# Side-chain swaps in a nanobody against a DUF2442 domain-containing protein

Target, a DUF2442 domain-containing protein (possibly one domain of it): MTSKKIIERLQKQNWFVKCETEHEVALVLNACVDAKISWSHGASASCLPDLLLLKKPLFIEQNTEHGCGLRWDDLEPFRIGKNCEDITDWFFEELRNE

Starting nanobody: QVQLQESGGGLVQAGGSLRLSCAASGSLSNILAMGWYRQAPGKEREFVAGISSSGNTNYADSVKGRFTISRDNAKNTVYLQMNSLKPEDTAVYYCAVLKPLGPGSGGRIGPLERYWGQGTQVTVSS

The predicted pose of the binder on its target:
Amino acid sequence: MTSKKIIERLQKQNWFVKCETEHEVALVLNACVDAKISWSHGASASCLPDLLLLKKPLFIEQNTEHGCGLRWDDLEPFRIGKNCEDITDWFFEELRNE
Amino acid sequence: QVQLQESGGGLVQAGGSLRLSCAASGSLSNILAMGWYRQAPGKEREFVAGISSSGNTNYADSVKGRFTISRDNAKNTVYLQMNSLKPEDTAVYYCAVLKPLGPGSGGRIGPLERYWGQGTQVTVSS
Repeated sequence: MTSKKIIERLQKQNWFVKCETEHEVALVLNACVDAKISWSHGASASCLPDLLLLKKPLFIEQNTEHGCGLRWDDLEPFRIGKNCEDITDWFFEELRNE
Repeated sequence: QVQLQESGGGLVQAGGSLRLSCAASGSLSNILAMGWYRQAPGKEREFVAGISSSGNTNYADSVKGRFTISRDNAKNTVYLQMNSLKPEDTAVYYCAVLKPLGPGSGGRIGPLERYWGQGTQVTVSS
């Protein structure tokens, strides 16, 4: 179960996580399930964006400039938007300390 | 736990066509995606094309419009139709499958694993 600290940060929106592996994608999406955050098209975060899993690195974001839901991109974060915090290192470090 | 067998590689002249096949066997439930990668001598393995369990496709920019990926779900086989081949397409082509190692729980995603074939050589002469 995802820690309250992680859930609270995710729910504040305007973040992205760079995922280098399928495992890292699953970790981010599972945390989003616990935080009750869905894809922008309404599907649960546990509905894997299966095509995305073939290309890495993958950026998973929640950016209020583009709506309320999760989005993905295979491009560098500066093309995703200026308002998003890179929480990649913090997120995975915080998971390891749980 | 998943075995992949590629076929259909060979030698072809520039401008020609080949069709690669990849048959999956073993523990095939819940496959999320299948795809093709390639590796030329002295270069890193690169993504070529992928197809999801829902039928969505994606292609590397270098092959768009020339290559087509398709899947026969009944046979658990993925195909790569390669048209208008160029010498730059010369590489060993690898099939890949992505699936969970086991079931997730509580509406969560379980551990994921990527499986590789042994590769098939494609050589395009000028």

The site combines a helical surface of the target, from E22 to D34, with a leucine-rich loop running from A45 to K56. The nanobody's CDR3 reaches both, while CDR1, CDR2 and framework residues meet the loop. Numbering is sequential along each chain, not an antibody scheme, and residues belong to the nanobody unless assigned to the target.

Every structure and effect on binding here is a computed estimate, not a measurement. Each variant is built on, and compared with, the best design so far.

## S52Y + L98Y

S52Y + L98Y is predicted to destabilize the complex. Beforehand, CDR2's S52 rests against target D50 and L51, and CDR3's L98 against target E22 and L53. The variant has no reliable placement, so its contacts are unknown. Either tyrosine may be too bulky.

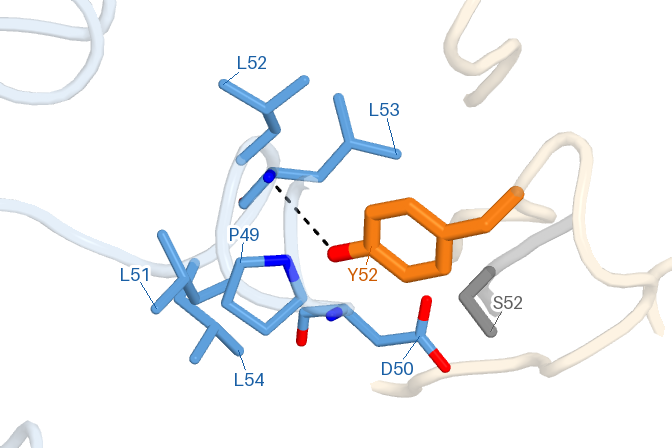
S52Y near target D50 and L51, with the old side chain gray, the new one orange and target residues blue. Only one of the repeated predictions is pictured each time, with dashes for its possible hydrogen bonds; the text goes by what most predictions agree on, which may be fewer bonds.

## S52A

S52A comes out ahead in the prediction and is carried forward. Alanine still lies against target D50 but leaves L51. That does not explain the gain, though the serine hydroxyl appears dispensable.

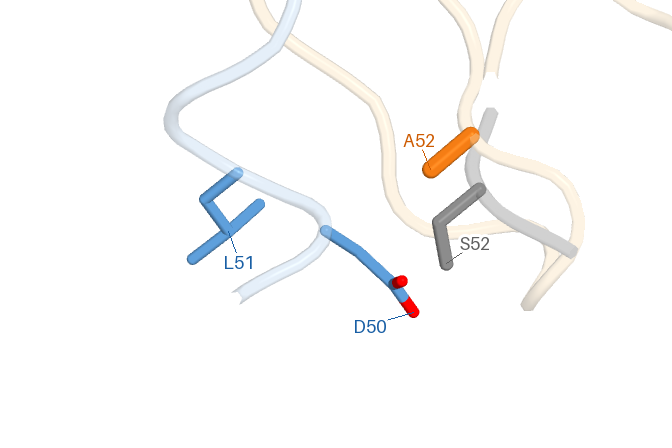
S52A beside target D50 and L51.

## A33S + G110S

With A33S + G110S, the prediction falls far behind, and the nanobody cannot be placed with confidence. CDR1's A33 had rested on target L53 and L54, while CDR3's G110 had no consistent contact. A hydroxyl beside leucines could be costly, or CDR3 may need glycine's flexibility.

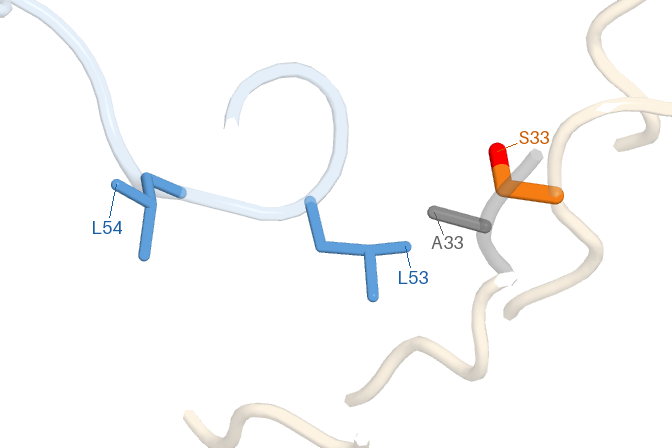
A33S beside target L53 and L54.

## G107V + I109V

G107V + I109V, both in CDR3, is predicted to destabilize the complex and yields no dependable pose. G107's backbone had hydrogen-bonded to target S46. I109 had nestled among target A26, L29, S46 and L48, with its backbone bonded to target N30. Valine might restrict the backbone at 107 or underfill the space at 109.

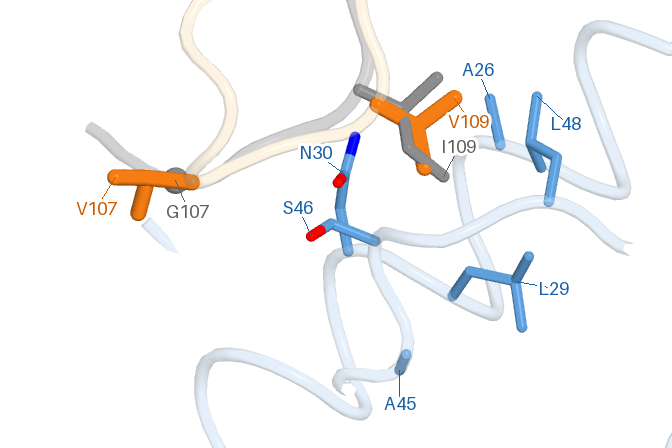
I109V and G107V with target A26, L29, N30, S46 and L48.

## L32F

L32F alone comes out far behind in the prediction, with no credible pose. CDR1's L32 had only grazed target L48 and L53, so lost contacts explain little. The rigid ring may not fit there.

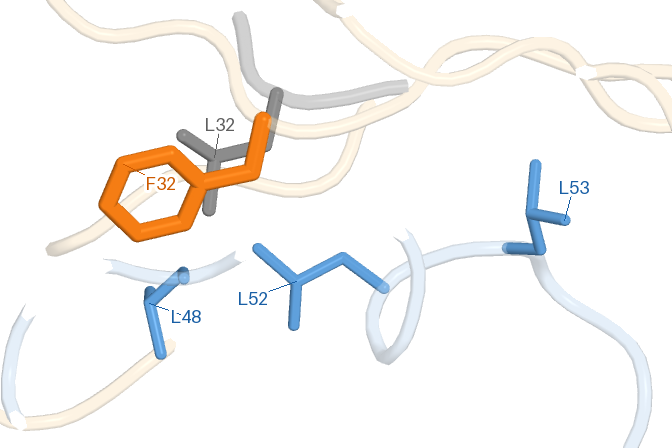
L32F near target L48, L52 and L53.

## I109F + E113G

The prediction puts I109F + E113G behind and leaves the binding mode unresolved. Phenylalanine may overfill the space I109 occupies between target helix and loop. E113 had no lasting target contact, but glycine there could loosen CDR3.

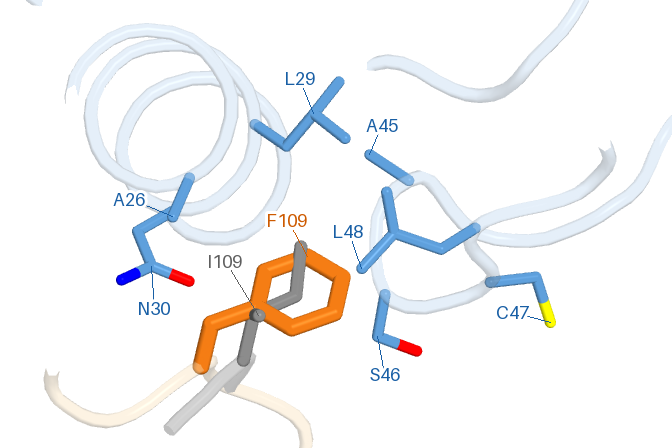
I109F among target A26, L29, N30, S46 and L48.

## P100Q + R108H

P100Q + R108H, in CDR3, is predicted to stabilize the complex, and both swaps are kept. R108 had leaned on target N30 and formed a salt bridge with target D34. H108 retains N30, hydrogen-bonds to D34 and also covers target V33, plausibly because its ring offers both a polar edge and a flat face. Position 100 has no stable contact either way, but removing proline could help by reshaping CDR3.

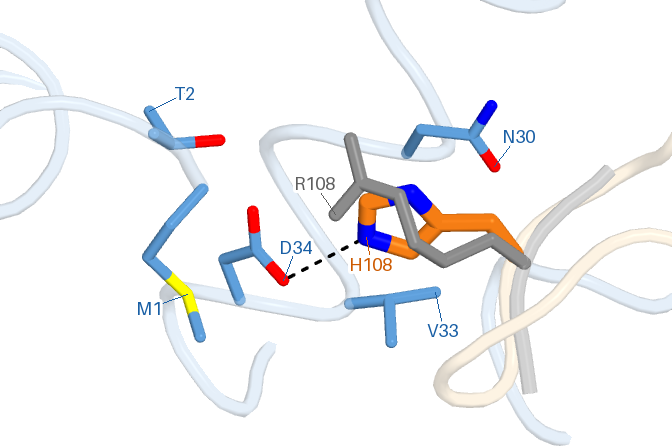
R108H beside target N30, V33 and D34.

## A33N + A52G

A33N + A52G comes out ahead in the prediction and becomes the best design so far. Where A33 rested on target L53, N33 hydrogen-bonds to the backbone of target L51 and L53 and lies against L54. An amide is well suited to exposed loop backbone.

G52 gives up alanine's contact with target D50 and only brushes target L52, perhaps making room. Elsewhere, L32 settles onto target L48, and N56 loses a hydrogen bond to target D50. The two swaps cannot be credited separately.

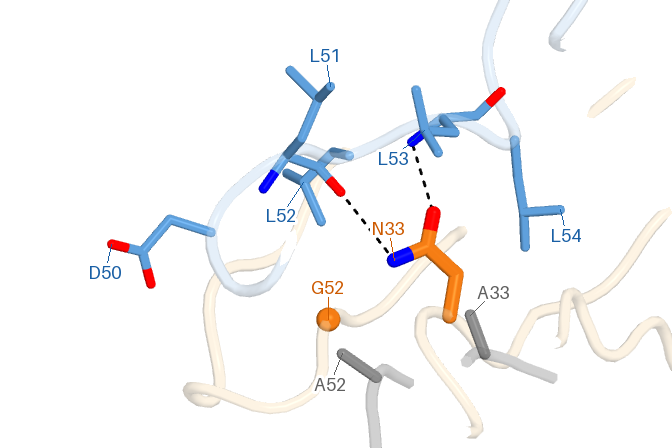
A33N and A52G along target D50 to L54.

## N33L + Y59V

N33L + Y59V is predicted to destabilize the complex. L33 touches target D50, L53 and L54 but cannot make asparagine's hydrogen bonds, and in CDR2, V59 loses the bond from Y59's backbone to target K55. N58 gains target L51, while L32 leaves target L48 and F47 leaves K55. The new packing apparently does not repay these losses.

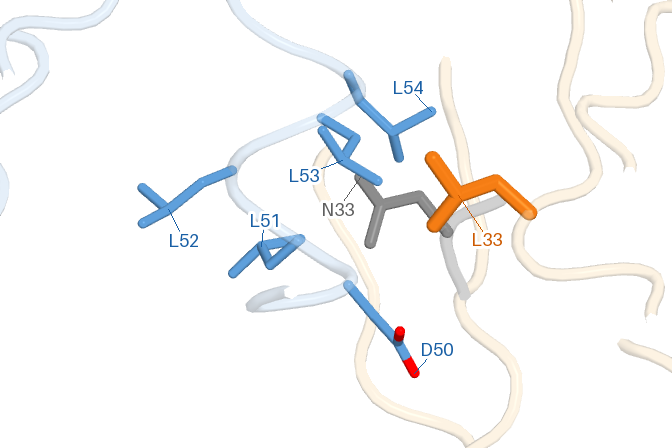
N33L along target D50 to L54.

## G50E

G50E, in CDR2, comes out behind in the prediction. Glycine scarcely reached target L54, whereas glutamate lies against target L52 and L54 and hydrogen-bonds to the backbone of L53, L54 and K55. N56 and R114 also gain contacts. However, L32, F47 and I109 lose their packing against target L48, L54 and N30, respectively. Burying a charge and displacing these contacts may cost more than the new bonds return.

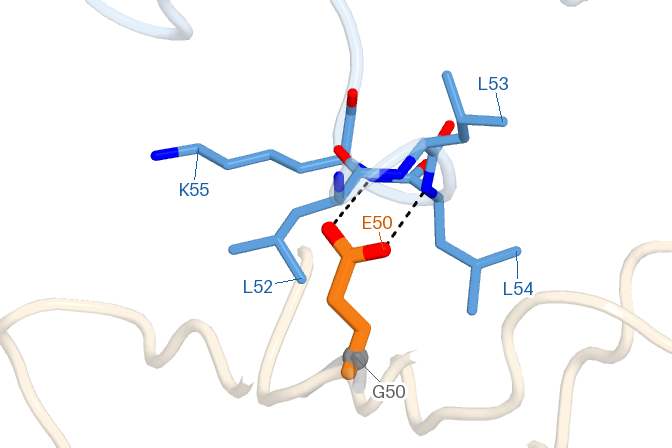
G50E beside target L52 to K55.

## N33F + N56S

The complex is predicted to be destabilized by N33F + N56S. F33 rests on target L53 without asparagine's hydrogen bonds. In CDR2, N56 had bonded to the backbone of target D50 and touched target L52, but the shorter S56 only skims D50. L32 and F47 also lose target L48 and K55, respectively. Either swap could loosen the hold on the loop.

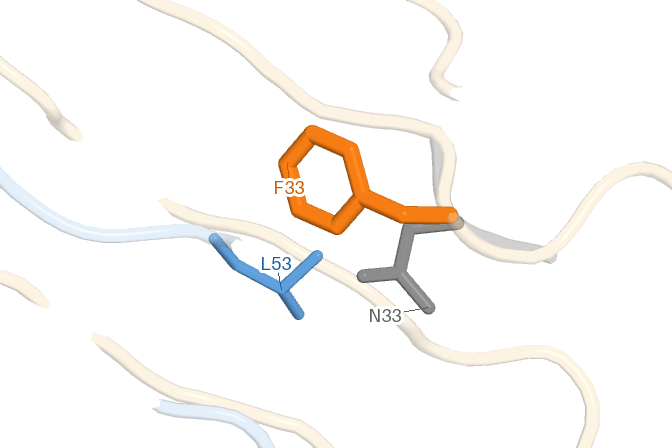
N33F beside target L53, with the old nanobody laid onto the new pose.

## G35F + Y59G

G35F + Y59G falls behind in the prediction. CDR1's G35 had grazed target L54, and F35 merely grazes target L52 and L53. G59 loses the bond to target K55. N56 gains a hydrogen bond to target D50, but Y37 and F47 release target L54, and L32 releases target L48. The added ring may push the loop off the framework.

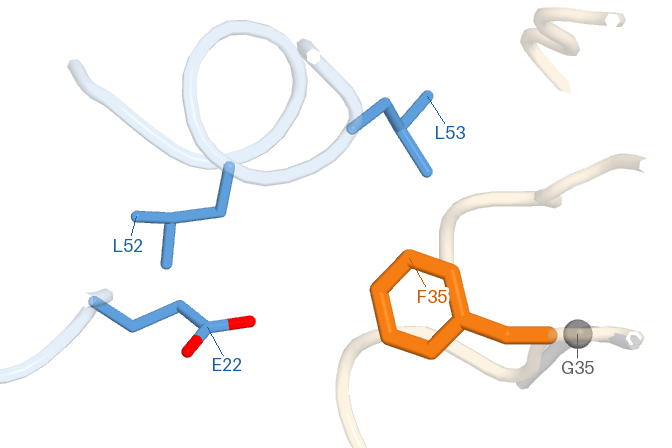
G35F near target E22, L52 and L53, with the old nanobody laid onto the new pose.

## N33S + H108R

N33S + H108R is predicted to destabilize the complex. S33 touches target L54 but seems too short for asparagine's bonds to the loop backbone. R108 restores the salt bridge to target D34 while giving up target V33, and L32 loses target L48. Either reversal of contacts could contribute.

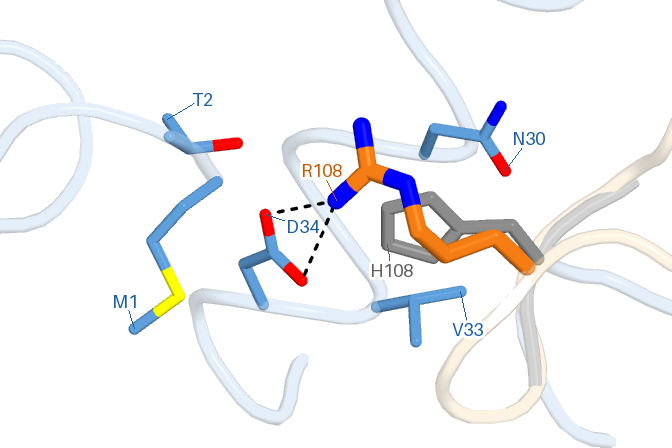
H108R beside target N30, V33 and D34.

## L98S + I109V

L98S + I109V comes out far behind in the prediction, without a trustworthy pose. L98 had rested on target E22 and L53, and I109 between helix and loop. Shrinking both probably removes too much nonpolar surface from CDR3.

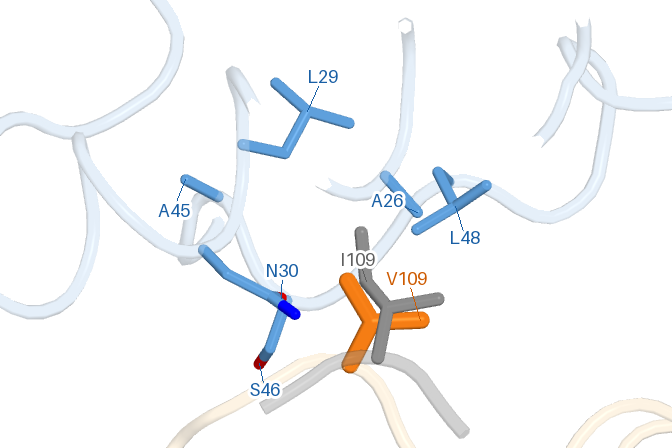
I109V among target A26, L29, N30, S46 and L48.

## I51P + Y59F

I51P + Y59F, both in CDR2, is predicted to destabilize the complex greatly. I51's faint contact with target L52 disappears, as do position 59's bond to target K55 and L32's contact with target L48. These losses seem small for the effect, and proline may distort the strand supporting CDR2.

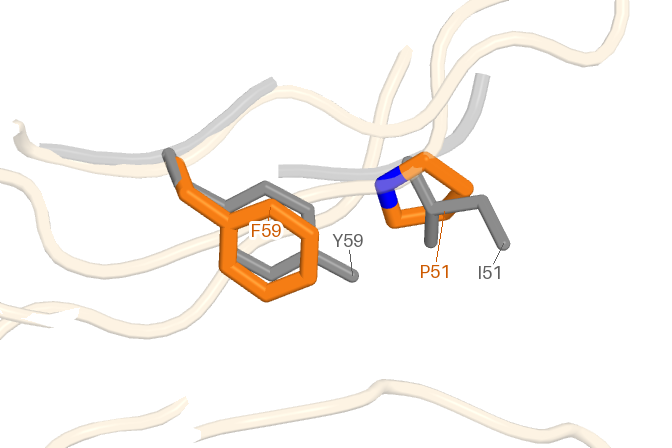
I51P and Y59F, with the old nanobody laid onto the new pose and no target residue close enough to draw.

## N56H + T57I

N56H + T57I comes out about level in the prediction and is not kept. Like asparagine, H56 hydrogen-bonds to target D50, and it packs against D50 and L51 instead of L52. Position 57 trades a glancing contact with target L52 for one with L51. The exchange appears even.

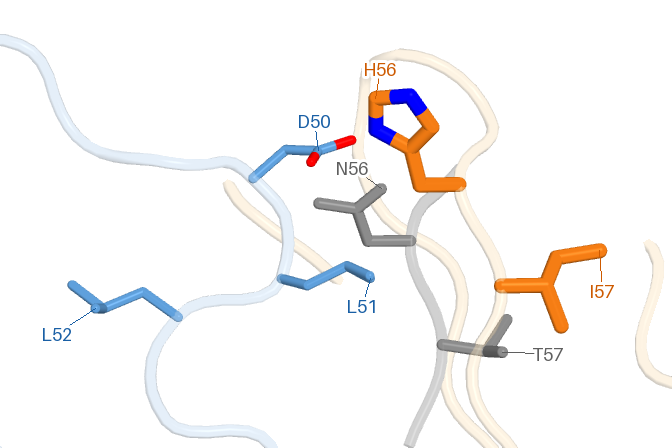
N56H and T57I near target D50, L51 and L52.

## The resulting design

The best design overall carries A33N, S52G (by way of alanine), P100Q and R108H. It comes out far ahead of the start in the prediction, although its modelled interface is only moderately certain.

Final nanobody: QVQLQESGGGLVQAGGSLRLSCAASGSLSNILNMGWYRQAPGKEREFVAGIGSSGNTNYADSVKGRFTISRDNAKNTVYLQMNSLKPEDTAVYYCAVLKQLGPGSGGHIGPLERYWGQGTQVTVSS

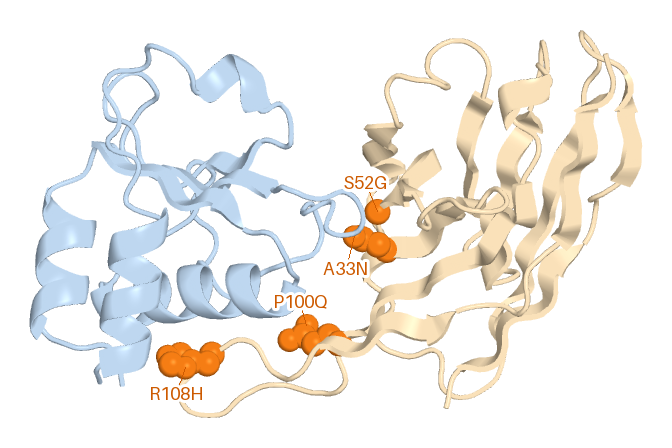
The whole final complex, with the target pale blue, the nanobody pale orange and side chains that differ from the start as orange spheres.

## What the target wants

Along the target's D50 to K55 loop, the predictions favor polar groups that reach the backbone: N33, N56 and Y37. Histidine appears tolerable at 56. They also favor keeping F47 against target L54 and K55, Y59 near K55, and little or no side chain at 35, 50 and 52.

Toward the helix and target L48, they favor aliphatic side chains at L32, L98, I109 and L112, with G107 bonded to target S46, H108 spanning target N30, V33 and D34, and R114 paired with target E22.

The clearest swaps to avoid are phenylalanine at 32 and glutamate at 50, each tested alone. Paired swaps also argue, less directly, against replacing N33, resizing L98 or I109, or placing proline at 51. Extra hydrogen bonds need not improve predicted binding when existing packing is lost.